# A helical minibinder on the surface of RecX

A phenylalanine projects from a helix of RecX, a regulatory protein from Ignavibacteria, and an 81-residue minibinder is modelled lying across it. Every structure here is computed, and every effect on binding is a prediction rather than a measurement.

Target: MIVSSLKKKNSSVELYFEDGNSIVVDYGVVVSNGIRKNDDLSQDKIEYLLNRSELKKIQNYAFRFLGIRNHSSLEIKLKLFKKKFPHDLVNEAVNDLLDRNILNDQQFAQQYLEEKTTKGKSGPGKIKSELIRKGISREILEELFAKADNTQTIETALKLAIKKQKSIKEKDFKKSKQKIFSFLHNKGFDSDIIANVLNKLKLDDE

Starting binder: DLEKRMREFASYLGNPDDGLDAVKRFLKQVRRALKERADSMSKSERRFFERMRRILKVILPELEAQKRQRRRQKKQIEDPD

That residue is the target's Phe63, covered by the binder's Leu13, Ile55 and Ile59. The binder's long third helix runs from the target's Glu114 past Phe63 to Arg36, and its tail lies along the strand carrying the target's Leu6 and Lys8. Each mutant is made from, and compared with, the best design so far, called the parent.

## 1. R54Y

Set against the parent, R54Y is predicted to bind far worse. The binder's Arg54 hydrogen-bonds to the target's Gln107, whereas tyrosine bonds to the backbone of Arg100 and rests against Asn101. Farther along, the binder's Glu62 loses its salt bridge to Lys56, and its Arg70 a hydrogen bond to Tyr27. The rigid ring may disturb how the whole helix sits. The starting design remains the parent.

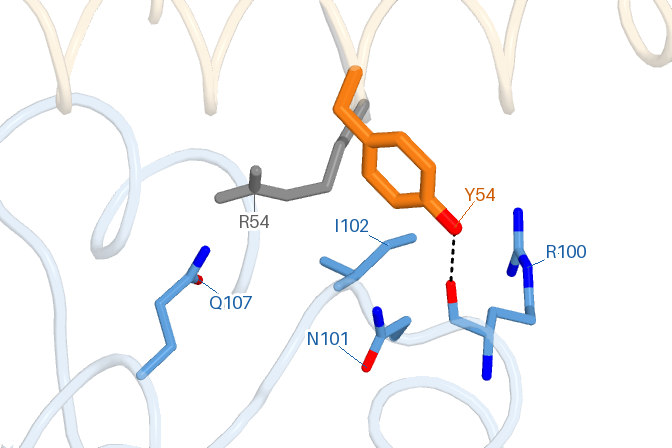
R54Y near the target's Arg100, Asn101 and Gln107, with the old side chain gray, the new one orange and target residues blue. These views use one predicted model apiece and draw its polar contacts as dashes; the text goes by what most predictions agree on, which may be fewer bonds.

## 2. M52Y/Q66F/E78N

The M52Y/Q66F/E78N mutant ranks about level with the parent in predicted binding. Phe66 extends the glutamine's contact with the target's Gly28 to Tyr27 and Val31. But Tyr52 gives up the methionine's contact with Gly67, and Asn78 loses the backbone pairing with the target's Leu6 and Lys8. Gains and losses may cancel, and no edit is kept.

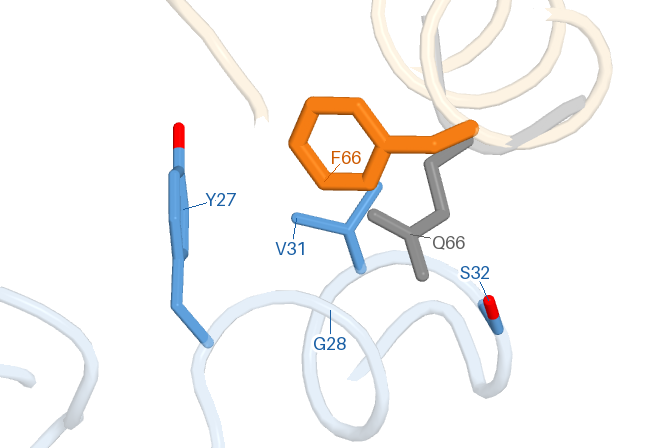
Q66F beside the target's Tyr27, Gly28 and Val31.

## 3. Q73W

The calculations find Q73W roughly neutral for complex formation. The binder's Gln73 touches the target's Gly34 and hydrogen-bonds to the backbone of Ile35. Tryptophan keeps that bond and spreads over Leu6, Tyr27, Val30 and Val31, a natural surface for an indole. However, the binder's Gln69, Arg70 and Ile77 each lose a contact, so the ring may simply displace its neighbours. The parent stands.

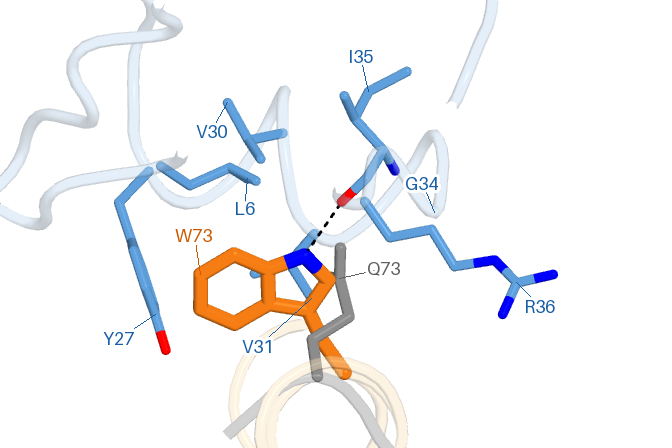
Q73W among the target's Leu6, Tyr27, Val30, Val31 and Ile35.

## 4. A10Y/R51E/E78K

A10Y/R51E/E78K is predicted to hinder binding severely, and no reliable complex emerges. In the parent, Ala10 touches the target's Arg64 and Glu78 pairs with its strand. The binder's Arg51 lies against Leu66, Arg69 and Asn70, hydrogen-bonding to the Leu66 backbone. Glutamate cannot donate that bond, which makes it a suspect, though the three edits cannot be separated. All are dropped.

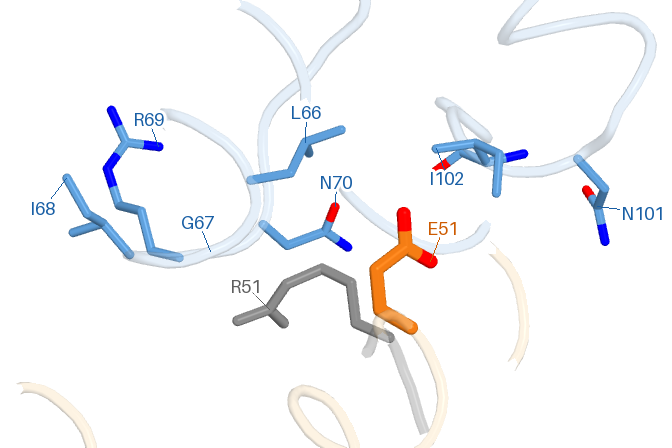
R51E, laid onto the parent's pose, near the target's Leu66, Arg69 and Asn70.

## 5. R51F/M52K/E78M

With R51F/M52K/E78M, the complex is expected to form far less readily. There is no trustworthy pose from which to read new contacts. Phenylalanine has no donor for the target's Leu66 backbone, lysine puts a charge where methionine met Gly67, and Met78 alters the tail at the strand. Any could contribute, and none is carried forward.

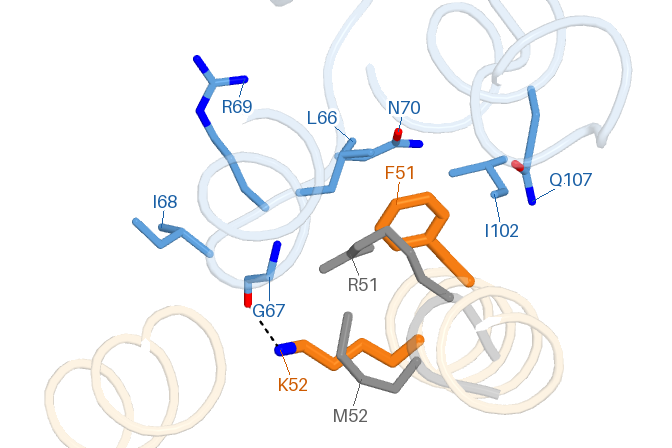
R51F and M52K near the target's Leu66, Gly67, Arg69 and Asn70.

## 6. R51Y/V58L/I59V

Predicted affinity for R51Y/V58L/I59V falls steeply, with no dependable placement of the binder. Besides replacing Arg51, this mutant reshapes the hydrophobic centre, where the binder's Val58 meets the target's Arg100 and Ile102, and its Ile59 meets Phe63. Arg51 is the common thread in the mutants that fail to dock, but it has not changed alone in any of them. The parent stays.

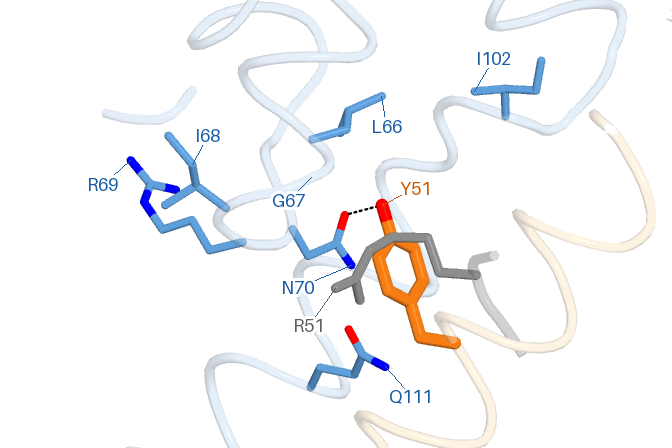
R51Y beside the target's Leu66, Arg69 and Asn70.

## 7. R47N

Compared with the parent, R47N is predicted to bind better. The binder's Arg47 touches the target's Gln111 and forms salt bridges with Glu114 and Glu115. Asparagine gives up both bridges but stays against Gln111 and adds a hydrogen bond to it. Salt bridges at an interface's edge often contribute little because water competes for them, and a short amide may be cheaper to hold in place. This mutant becomes the parent.

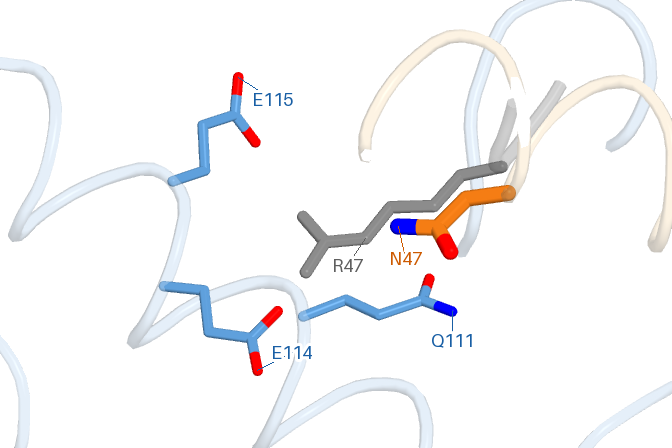
R47N with the target's Gln111, Glu114 and Glu115.

## 8. A10L/A22D/D79I

The A10L/A22D/D79I mutant ranks above the parent in predicted binding. Where Ala10 only grazes the target's Arg64, Leu10 reaches Phe63 and makes a backbone hydrogen bond with Arg64. The binder's Arg7 now engages Gly67, while its Met6 leaves that residue and its Ile55 leaves Leu66. Position 22 has no stable target contact either way, and Ile79 stays against the target's Lys8 without the aspartate's salt bridge.

Better burial of Phe63 is an attractive explanation, but no mutant isolates it. All three edits join R47N in the new parent.

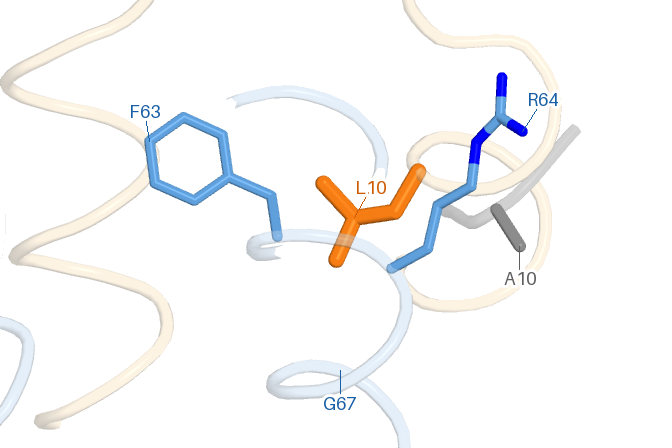
A10L beside the target's Phe63, Arg64 and Gly67.

## 9. I55Q/Q66N/E78W

In the calculations, I55Q/Q66N/E78W strongly disfavors the complex, leaving no credible pose. In the parent, Ile55 sits against the target's Phe63 and Ile102, Gln66 against Gly28 and Val31, and Glu78 along the strand. I suspect the polar amide at 55, since burying it between hydrophobic side chains is costly, but the other edits could matter too. All are discarded.

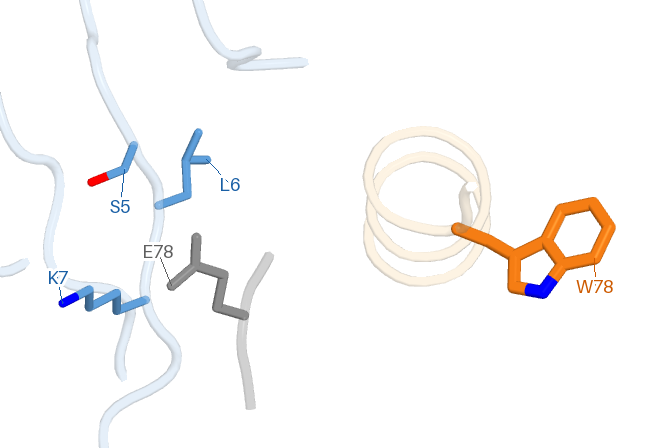
E78W, laid onto the parent's pose, beside the target's Ser5, Leu6 and Lys7.

## 10. Q76V

For this binder, Q76V is predicted to be about neutral. Valine keeps the glutamine's contact with the target's Arg36 but cannot make its hydrogen bond to the Lys37 backbone. The binder's Gln73 also loses its bond to Ile35. These peripheral bonds apparently count for little, and the parent is retained.

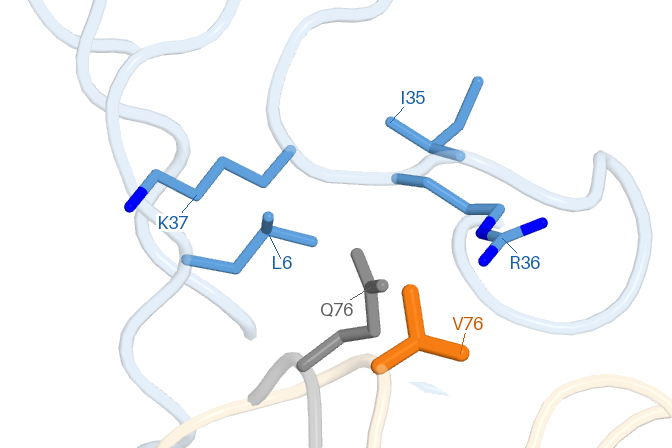
Q76V near the target's Ile35, Arg36 and Lys37.

## 11. L10R/R31E/Q69N

If the binder takes on L10R/R31E/Q69N, its complex is expected to form less readily. Arg10 abandons the leucine's contacts with the target's Phe63 and Arg64 and bonds to the Gly67 backbone, while the binder's Arg7 loses its hold there. Position 31 of the binder makes no lasting contact before or after, and Asn69 still touches the target's Val31. This fits a preference for a hydrophobic residue at 10 without proving it. The edits are not kept.

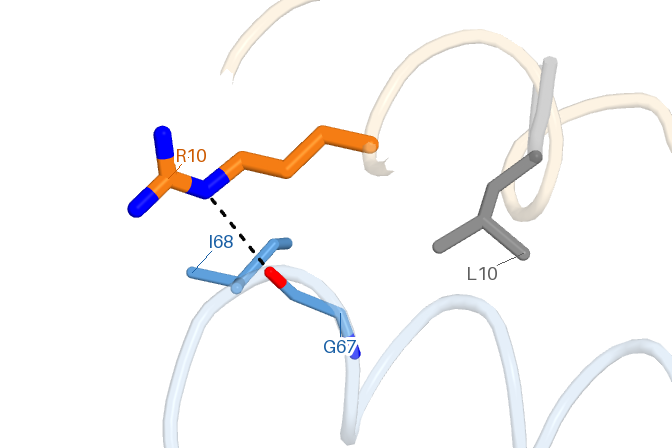
L10R near the target's Gly67 and Ile68, with the parent laid onto the new pose.

## 12. R7Q/R51H/E62Q

Predicted affinity for R7Q/R51H/E62Q drops sharply, although most contacts survive. Gln7 holds the target's Gly67 as arginine did. His51 keeps the Leu66 backbone bond and touches Asn70, but no longer reaches Arg69. Gln62 turns the salt bridge with the target's Lys56 into a hydrogen bond. These modest changes do not obviously explain so large a fall. The parent is unchanged.

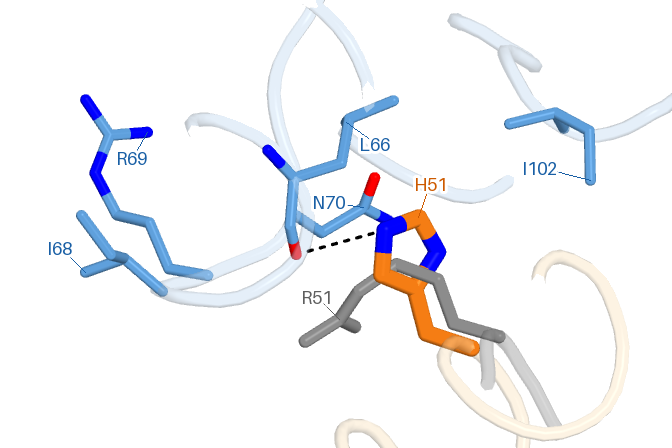
R51H with the target's Leu66, Arg69 and Asn70.

## 13. Q73R/Q76D/P80V

Q73R/Q76D/P80V is judged equivalent to the parent in predicted binding. Asp76 trades the Lys37 backbone bond for a salt bridge with the target's Arg36, but Arg73 loses the Ile35 bond and brings a like charge close to that same arginine. Val80 adds backbone pairing with the target's Lys8, while the binder's Ile77 and Ile79 each shed a contact. The effects may offset one another, and nothing is adopted.

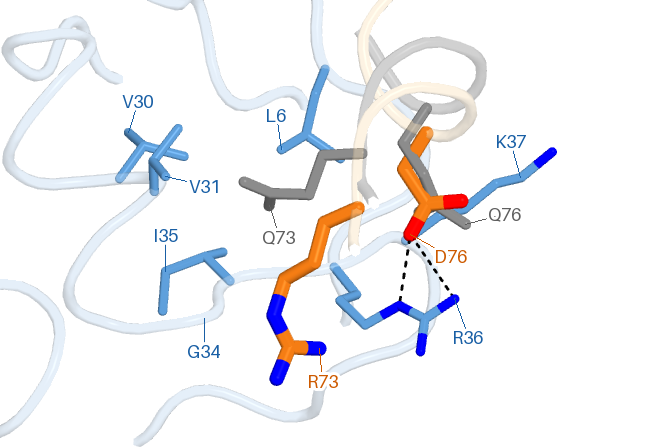
Q73R and Q76D around the target's Gly34, Ile35, Arg36 and Lys37.

## 14. R51Y

On its own, R51Y ranks far below the parent in predicted binding. Tyrosine keeps the arginine's contacts with the target's Leu66, Arg69 and Asn70, and even adds a hydrogen bond to the Arg69 backbone. Yet the pose shifts: the binder's Ile55 leaves Phe63, its Leu13 leaves Asn60, and its Arg7 loses the bond to Gly67.

Here the loss belongs to position 51 alone. Arginine's flexible reach and positive charge probably let it engage this helix end without unseating the centre, which would fit the poor showing of every mutant that replaces it. Arg51 stays.

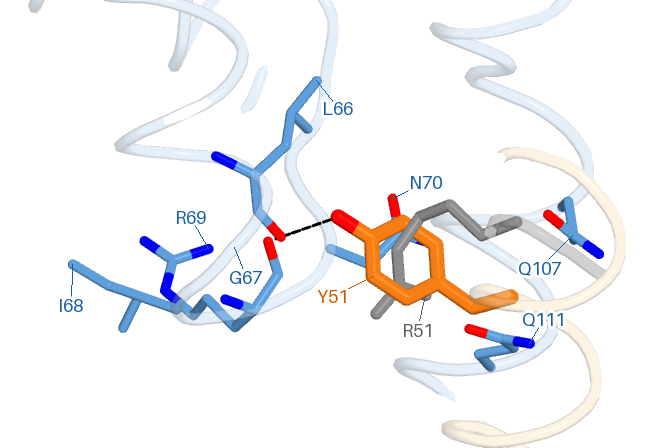
R51Y against the target's Leu66, Gly67, Arg69 and Asn70.

## 15. P80V

The calculations show P80V to be essentially neutral for complex formation. The binder's Pro80 touches the target's Lys8, whereas valine touches Lys7, and the binder's Ile77 slips off Val13. The tip of the tail seems to rearrange at little cost. The parent keeps its proline.

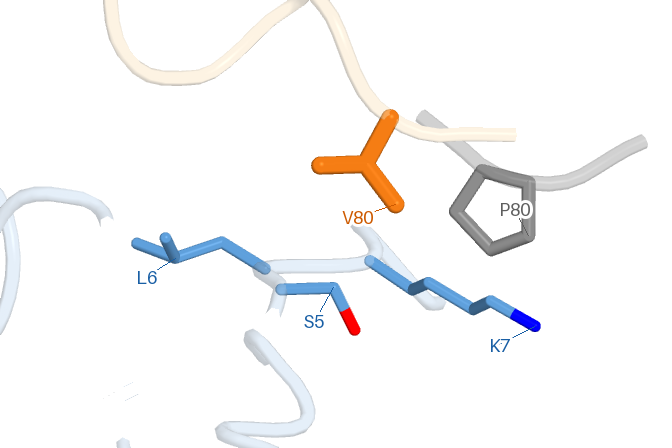
P80V beside the target's Ser5, Leu6 and Lys7, with the parent laid onto the new pose.

## 16. D17Q/F48Y/I55V

D17Q/F48Y/I55V is predicted to leave binding much as it is. Gln17 loses the aspartate's salt bridge with the target's Lys8. Tyr48 rests on Gly67 and bonds to its backbone, where phenylalanine only brushed it. Val55 preserves the isoleucine's contacts with the target's Phe63 and Ile102, suggesting that a smaller hydrophobic residue can serve here. The parent is retained.

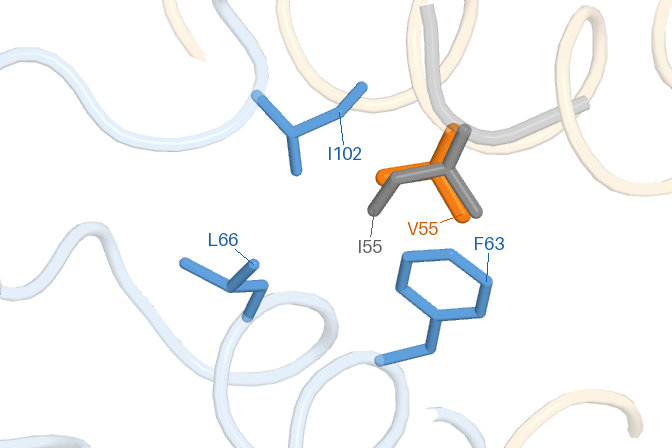
I55V with the target's Phe63, Leu66 and Ile102.

## What this target wants

The best design is mutant 8, carrying A10L/A22D/R47N/D79I. It is predicted to bind far better than the starting binder, with a confidently modelled interface.

Final binder: DLEKRMREFLSYLGNPDDGLDDVKRFLKQVRRALKERADSMSKSERNFFERMRRILKVILPELEAQKRQRRRQKKQIEIPD

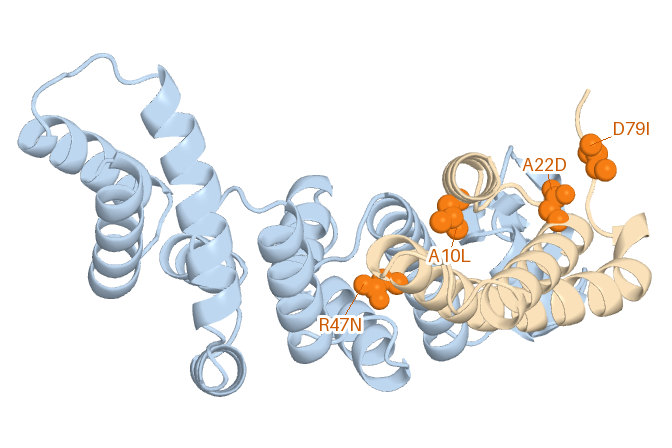
The final complex, with the target pale blue, the binder pale orange and side chains that differ from the start as orange spheres.

The predictions favor hydrophobic cover for the target's Phe63, supplied by the binder's Leu10, Leu13, Ile55, Val58 and Ile59. They favor arginine at binder position 51, against the target's Leu66, Arg69 and Asn70, and a short amide at 47, facing Gln111. Glu62, paired with the target's Lys56, looks worth keeping, though it is never edited alone. Binder positions 73, 76 and 80 tolerate varied side chains without predicted gain.

The clearest things to avoid are tyrosine at 51 or 54, each very costly in the predictions by itself, although Arg54's bond to Gln107 is not among the final contacts. Other replacements at 51, and polar or charged residues at 10 or 55, look unfavorable on the weaker evidence of combined edits. Throughout, an added contact seems worth little if it disturbs the binder's seat on Phe63.